# Designing a nanobody against TraN

The target is the conjugative transposon protein TraN from Phocaeicola, or possibly one domain of it.

Target sequence: LWETYHRKVVRRPSPSLHVKYADEPLLLNVEMKDFIHDGSTVNRPNNAQEIYLKELGSESPMLVHLIMKSLHKENKRKVKHIGCKRFGIQYLLKGIYVHNDLLYLHTEIKNQSNVPFDVDYITFKIVDKKVAKRTAIQEQVLFPLRAYNYAVRVAGKKSERTVFCLQKFTIPDGKQLVVEMNEKNGGRHQTFTVENEDLVQAETINELRVR

Starting nanobody, numbered sequentially along the chain: QVQLVESGGGLVQAGDSLRLSCAASGRISDNYVMAWFRQAPGKEREFVAAINWFLRMPYYADSVRGRFTISKDNAKNTVNLRMNSLKSEDTAIYYCAAIRNKPVIPLSGGNGNAYWGQGTQVTVSS

Co-folded model of the target and the binder:
Amino acid sequence: LWETYHRKVVRRPSPSLHVKYADEPLLLNVEMKDFIHDGSTVNRPNNAQEIYLKELGSESPMLVHLIMKSLHKENKRKVKHIGCKRFGIQYLLKGIYVHNDLLYLHTEIKNQSNVPFDVDYITFKIVDKKVAKRTAIQEQVLFPLRAYNYAVRVAGKKSERTVFCLQKFTIPDGKQLVVEMNEKNGGRHQTFTVENEDLVQAETINELRVR
Amino acid sequence: QVQLVESGGGLVQAGDSLRLSCAASGRISDNYVMAWFRQAPGKEREFVAAINWFLRMPYYADSVRGRFTISKDNAKNTVNLRMNSLKSEDTAIYYCAAIRNKPVIPLSGGNGNAYWGQGTQVTVSS
């Protein structure tokens, strides 16, 4: 009856701000609608939590977390041709998934060296294919909304997998997505590209397996 | 509604360090990217650094990578920019911004749908 709704809703006693989820599913839906309409104006003591829910589209933060956890746990390799392998480090895109208006990217860092790999930063950028040189990296940037098991250090001979959640996007003709991971205090940087053709073949998540 | 107030600017010598703070009034939701931009006299406003509010994932312009550090304070409504090894080229008005995290964000100065602070002057003398 209310399985999905109850799983998503854990109400808190706080006024409207810490409302996450309680026993009253209908109230949560009303708050999301208020987010959409009240985006910034007028009469409200606090819209931060409501905006937070809107930025995840129609899905609750708990559901997004559980989806990412499920993808991470299943650890399937749905994409086999996208990644980078240099300097004893492999950075792989293992799967691309969609649920509602969100994209999930399952990635893996394999450290085949004995020296720990410290992540300085990871960026997602839309760049022109025509200029395929390492130039203007500040054109257009995507910032993930959420991440599951985001590791900033991968020990020697170990692997770490992260699922990133982004708002759905498409790649214009003549452009590509570049994912770049730079090493802190080192030079074992990794870069791979994703084409729009790969994104449009993302696997749709049709069944919620989280409880 | 978010209001941003920068502080910490000043006059320093090349090689010095400086720490800028950006205090936000109102709630910064997890769907915002907090960023610093700067504008030198006669130049376009340019991106300096950004941090995803929820994930704490930083991103830096090439010109400041390794010298500047963006971080989120435990108080949760303050974003800091630690600037080390300052150069005369870092002289500018530094602006804090709260940028709604859209699918794709252009980091060119002056065109974002963002809340902006008033700016704080940083001057680095030789």

All structures and binding effects here are computed rather than measured, so they may be mistaken.

## 1. P106N

Problem: The binder's P106, in CDR3, only grazes target E139 and Q140. What does asparagine do here?

Solution: Predicted affinity is much higher, and P106N enters the baseline. N106 merely brushes target Q138 and E139, so contacts do not explain the gain. Removing proline's ring may let the neighboring backbone settle against the target.

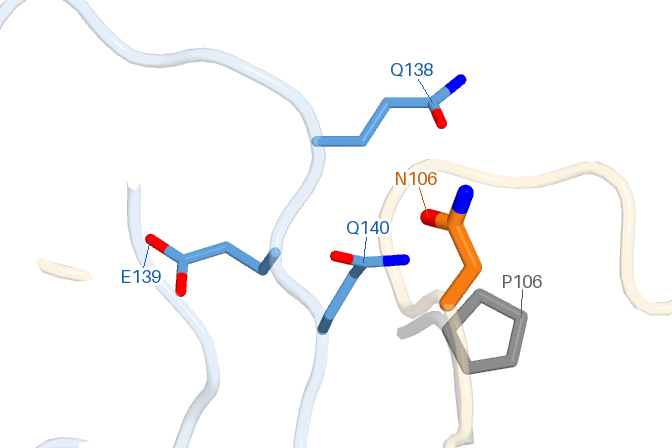
P106N, with the old side chain gray, the new one orange, and target Q138, E139 and Q140 blue. The close-ups each come from a single predicted structure, whose polar contacts are dashed; a bond that most other predictions lack is treated as absent in the text.

## 2. M57V

Problem: In CDR2, binder M57 nestles among target I122, P144, Y150 and F164. How does valine compare?

Solution: The mutation is predicted to weaken binding greatly. V57 reaches only Y150, although binder Y59 gains a hydrogen bond to target K125. A short, branched side chain probably cannot span this hydrophobic patch as methionine does.

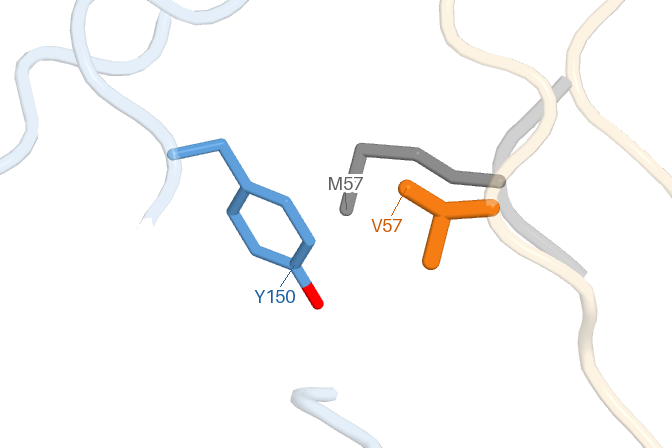
M57V beside target Y150, with the old binder laid onto the new pose.

## 3. N101Y

Problem: The binder's N101, in CDR3, hydrogen-bonds to the backbone of target F143. What follows if it becomes tyrosine?

Solution: This design underperforms the baseline in silico. Y101 keeps the bond and adds packing against target F143 and L145. Accommodating the ring may cost more than those contacts return.

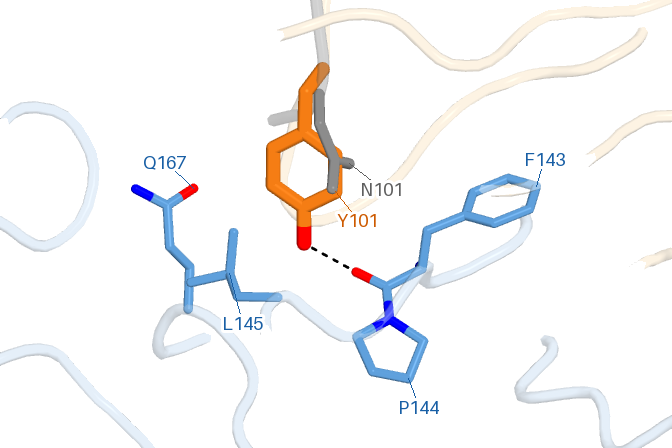
N101Y with target F143, P144, L145 and Q167.

## 4. V104Y

Problem: Binder V104, in CDR3, rests against target Q140 and L142. How does tyrosine fare there?

Solution: Predicted affinity is lower. Y104 retains these contacts and hydrogen-bonds to Q140, but the binder shifts on the target. The larger residue seems to fit only by disturbing the wider interface.

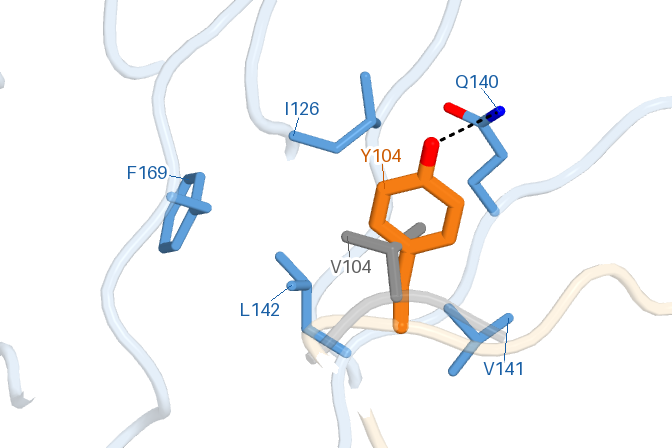
V104Y among target I126, Q140, L142 and F169.

## 5. N101W

Problem: The baseline still has N101, bonded to the backbone of target F143. What happens with tryptophan?

Solution: N101W is predicted to impair binding severely, and no reliable bound arrangement emerges. Taken with tyrosine's result, this suggests that the position tolerates aromatic side chains less as they grow.

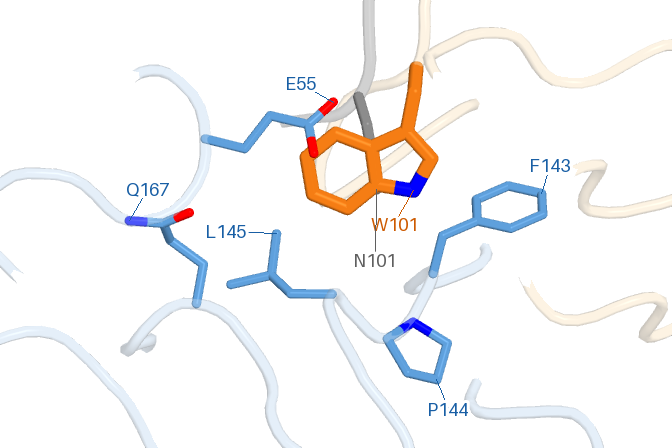
N101W with target E55, F143, L145 and Q167.

## 6. V33L and P58V

Problem: Binder V33, in CDR1, touches target F143, while binder P58, in CDR2, lies against target Y121. What do leucine at 33 and valine at 58 do together?

Solution: The design underperforms by a wide margin in silico and cannot be placed on the target with confidence. Leucine might crowd F143, or losing proline might loosen CDR2, but neither mutation is tested alone.

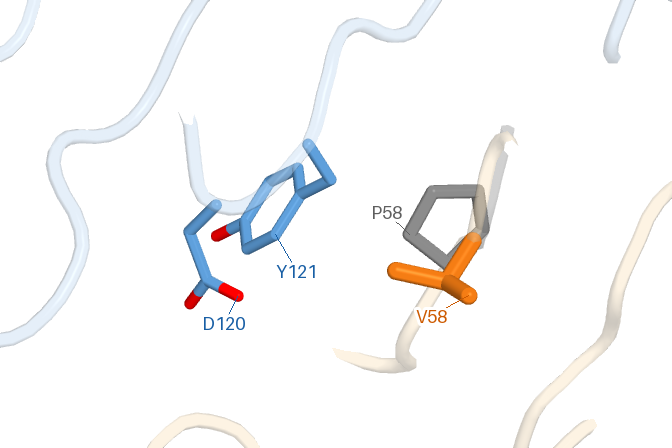
P58V near target D120 and Y121.

## 7. N52R and L55F

Problem: In CDR2, binder N52 contacts target F143 and hydrogen-bonds to the P144 backbone. Binder L55 covers target P144 through A147. What if they become arginine and phenylalanine, respectively?

Solution: Predicted affinity is far lower. R52 bonds to the backbones of target F143 and P144 and touches F143 and L145, but F55 keeps only P144 and A147. Binder M57 also loses target Y150, and binder N101 loses its hydrogen bond. The combined bulk plausibly displaces useful neighbors.

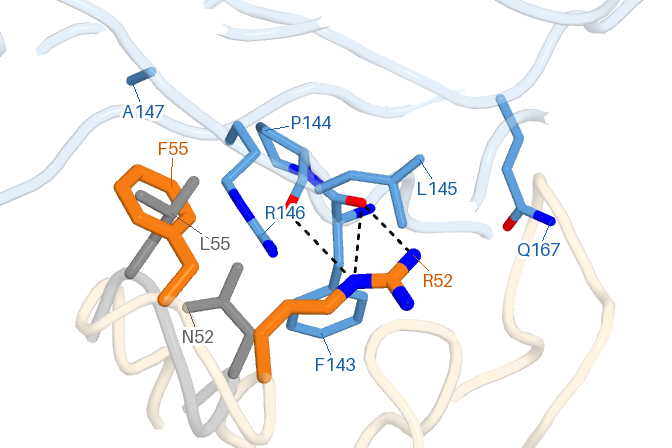
N52R and L55F along target F143 through A147.

## 8. S108K

Problem: The binder's S108, in CDR3, meets target Q138 and hydrogen-bonds to the E139 backbone. What is the effect of lysine?

Solution: It is predicted to weaken binding. K108 loses the bond and only skims Q138, while binder N52 loses its contact with target F143. Lysine's long chain is probably a poor substitute for a hydroxyl held close to the backbone.

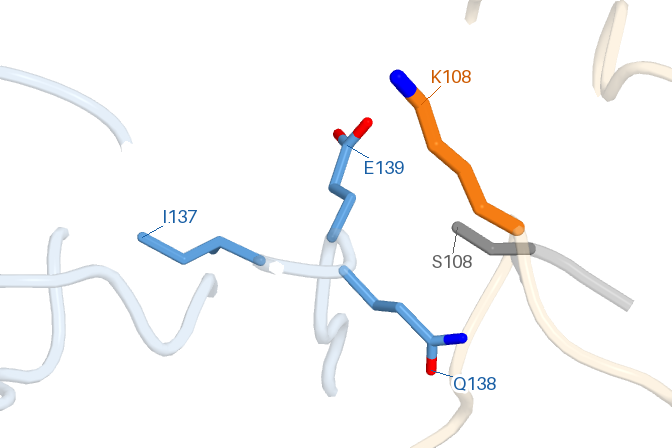
S108K beside target I137, Q138 and E139.

## 9. I105W

Problem: Binder I105, in CDR3, forms a backbone-to-backbone hydrogen bond with target V141 and leans on F143. How does tryptophan compare?

Solution: In silico, it underperforms badly, leaving no dependable pose. Backbone pairing holds this position close to the target, so there is likely little room for an indole ring.

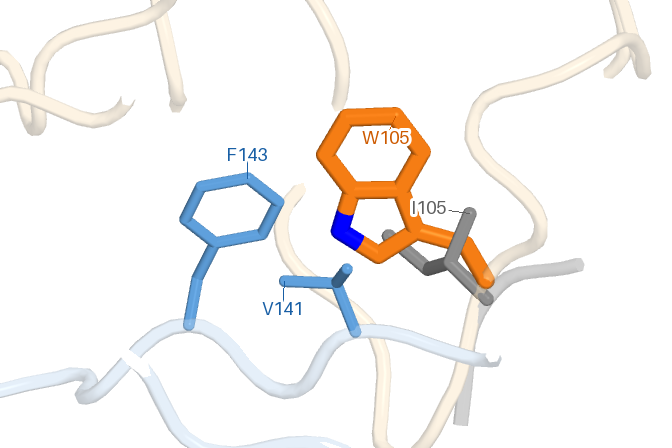
I105W with target V141 and F143.

## 10. N31Y and P103R

Problem: Binder N31, in CDR1, touches and hydrogen-bonds to target E55. Binder P103, in CDR3, sits against target Q167. What comes of tyrosine at 31 and arginine at 103?

Solution: The pair is predicted to impair binding greatly. The pose moves, and Y31 finds no lasting partner. R103 touches target L145 and pairs backbones with F143, while binder N101 loses its own bond to F143. Either mutation could drive this apparently costly rearrangement.

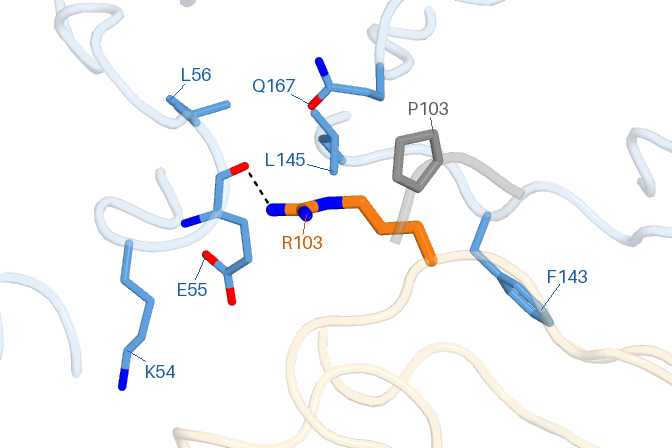
P103R near target E55, F143, L145 and Q167, with the old binder laid onto the new pose.

## 11. R56G and K102G

Problem: Binder R56, in CDR2, forms a salt bridge with target D38, and binder K102, in CDR3, scarcely reaches target Q167. What happens when both become glycine?

Solution: The design outperforms the baseline in silico, so both mutations are carried forward. G56 has no persistent target contact, G102 still just brushes Q167, and binder Y59 gains contact with target E139. Added flexibility or reduced positive charge may outweigh the lost salt bridge, though each mutation's share is unknown.

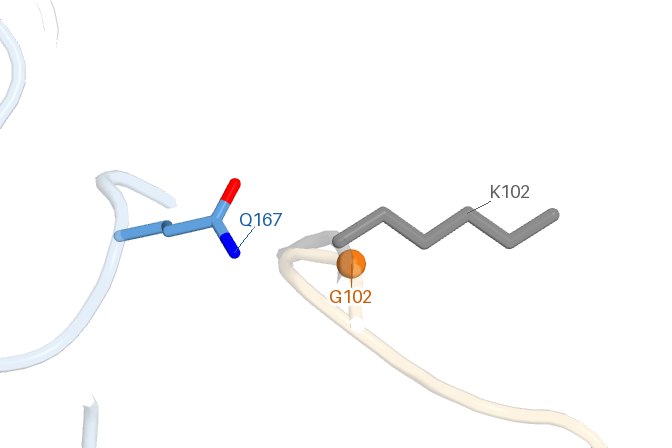
K102G beside target Q167.

## 12. D30L and L55I

Problem: Binder D30, in CDR1, rests on target Y52, and binder L55 spans target P144 through A147. How do leucine at 30 and isoleucine at 55 fare?

Solution: Predicted affinity is lower. Both positions keep their partners, L30 adds a hydrogen bond from its backbone to target E55, and I55 reaches target Y150. Losses elsewhere may matter more: binder Y59 leaves target E139, binder V104 leaves target I126, and binder R65 loses a salt bridge with target E180.

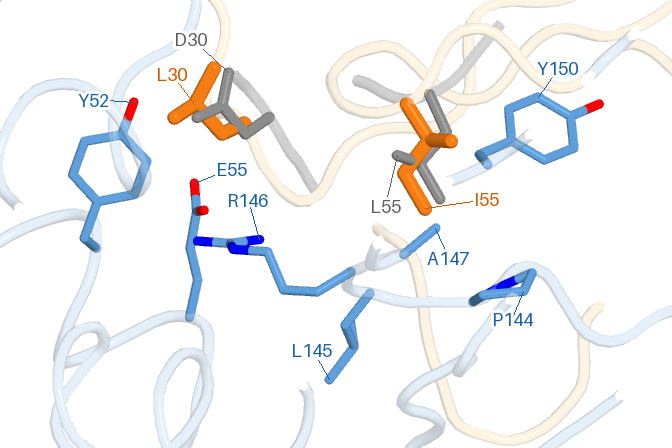
D30L and L55I with target Y52, E55, P144 through A147, and Y150.

## 13. N52S

Problem: The baseline's N52 touches target F143 and bonds to the P144 backbone. What does serine change?

Solution: N52S is predicted to strengthen binding and joins the baseline. S52 keeps the F143 contact but gives up the hydrogen bond. A smaller residue may relieve crowding, which would also fit the result for the design containing arginine here.

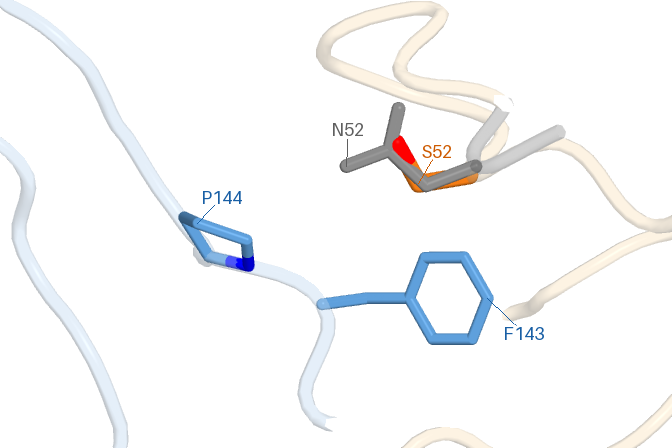
N52S next to target F143 and P144.

## 14. F54Y and S108N

Problem: Binder F54, in CDR2, lies against target R146, and binder S108 now only skirts target I137 through E139. What do tyrosine at 54 and asparagine at 108 bring?

Solution: Predicted affinity is about the same, and the baseline stays. Y54 preserves the R146 contact, as expected of a similar ring. N108 touches target I137 and bonds to its backbone, perhaps only replacing bonds to water.

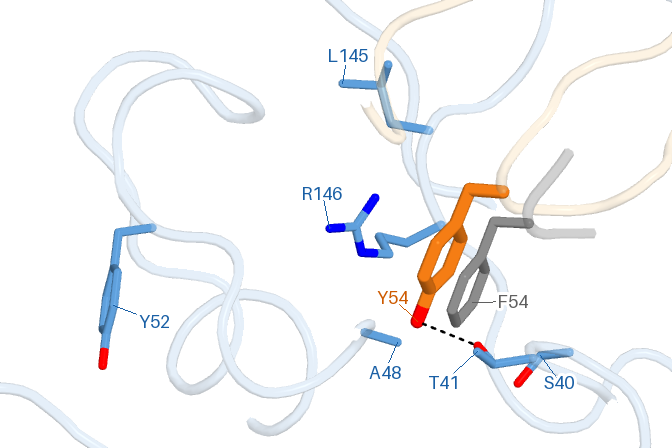
F54Y near target Y52, L145 and R146.

## 15. M57K

Problem: Binder M57 still sits among target I122, P144, Y150 and F164. What happens with lysine, which is similar in length but charged?

Solution: The mutation is predicted to weaken binding sharply, and the model gives no trustworthy complex. Burying a charge in this hydrophobic patch is probably expensive. Alongside valine's result, this suggests that both reach and nonpolar character matter.

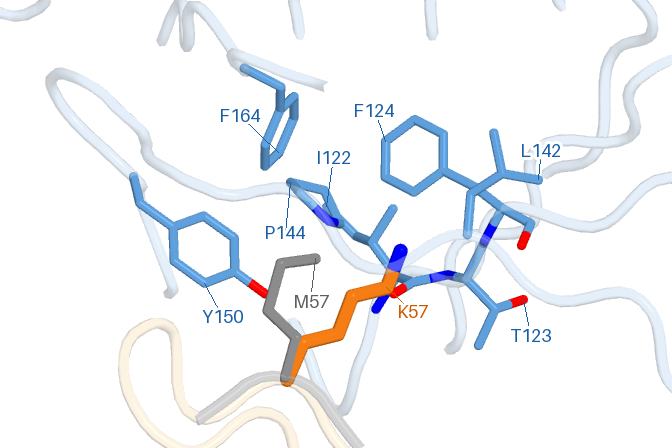
M57K laid onto the earlier design's pose, among target I122, P144, Y150 and F164.

## 16. V104I and L107R

Problem: In CDR3, binder V104 contacts target I126, Q140 and L142. Binder L107 pairs backbones with target E139 and lies against E139 and V141. What results from isoleucine at 104 and arginine at 107?

Solution: This design underperforms heavily in silico. I104 loses I126. R107 keeps the backbone bond and the V141 contact and forms a salt bridge with E139, but comes close to the target's positive K125. Binder R65 gains a hydrogen bond to target Y121, while binder Y60 loses contact with Y121 and binder N101 loses its bond to target F143. Repulsion and altered packing may both contribute.

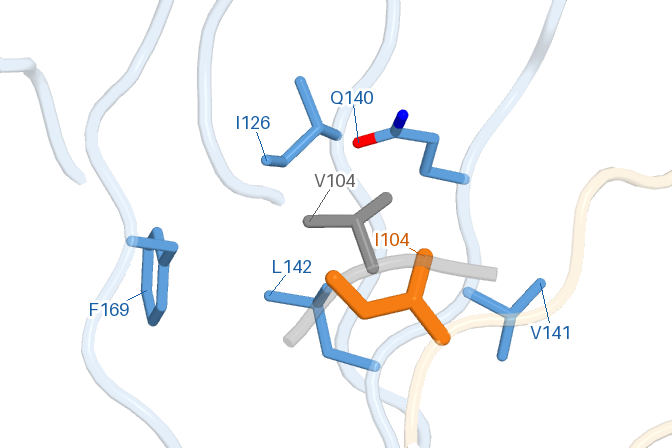
V104I among target I126, Q140, L142 and F169.

## What TraN wants from a binder

The best design carries N52S, R56G, K102G and P106N. Its predicted affinity is far higher than the starting nanobody's, and its interface is modelled with confidence.

Final sequence: QVQLVESGGGLVQAGDSLRLSCAASGRISDNYVMAWFRQAPGKEREFVAAISWFLGMPYYADSVRGRFTISKDNAKNTVNLRMNSLKSEDTAIYYCAAIRNGPVINLSGGNGNAYWGQGTQVTVSS

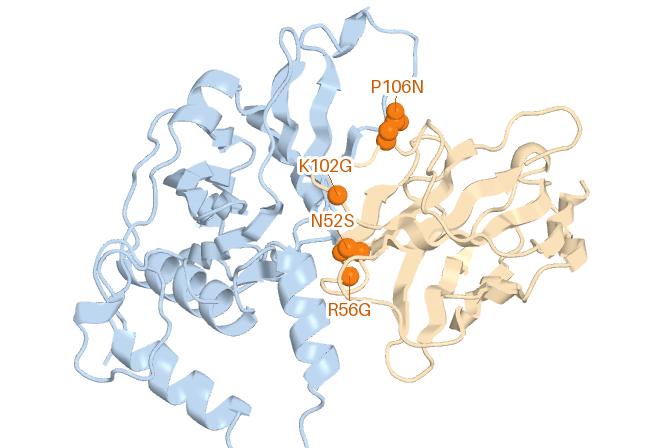
The final complex, with the target pale blue, the binder pale orange and side chains that differ from the start as orange spheres.

The predictions favor a binder that closely follows the target from E139 to A147. Binder I105 and L107 pair backbones with this stretch, and compact, polar N101 bonds to the backbone of target F143. Binder V33, S52, Y59 and I105 gather around that phenylalanine.

Around this core, the predictions favor a long, uncharged methionine at binder position 57, leucine at 55, valine at 104 and an aromatic ring at 54 against target R146. Binder D30 and N31 meet target Y52 and E55, while binder P58 and Y60 cover target Y121. Serine at 52, asparagine at 106 and the glycine pair at 56 and 102 suggest a preference for small or flexible residues beside the main contacts.

The predictions argue against large aromatics at binder positions 101, 104 and 105, valine or lysine at 57, and lysine at 108. Positive charge near target K125 is also suspect, although it appears only in a paired mutation. An added contact is not enough to raise predicted affinity, particularly when it moves the binder or costs contacts elsewhere.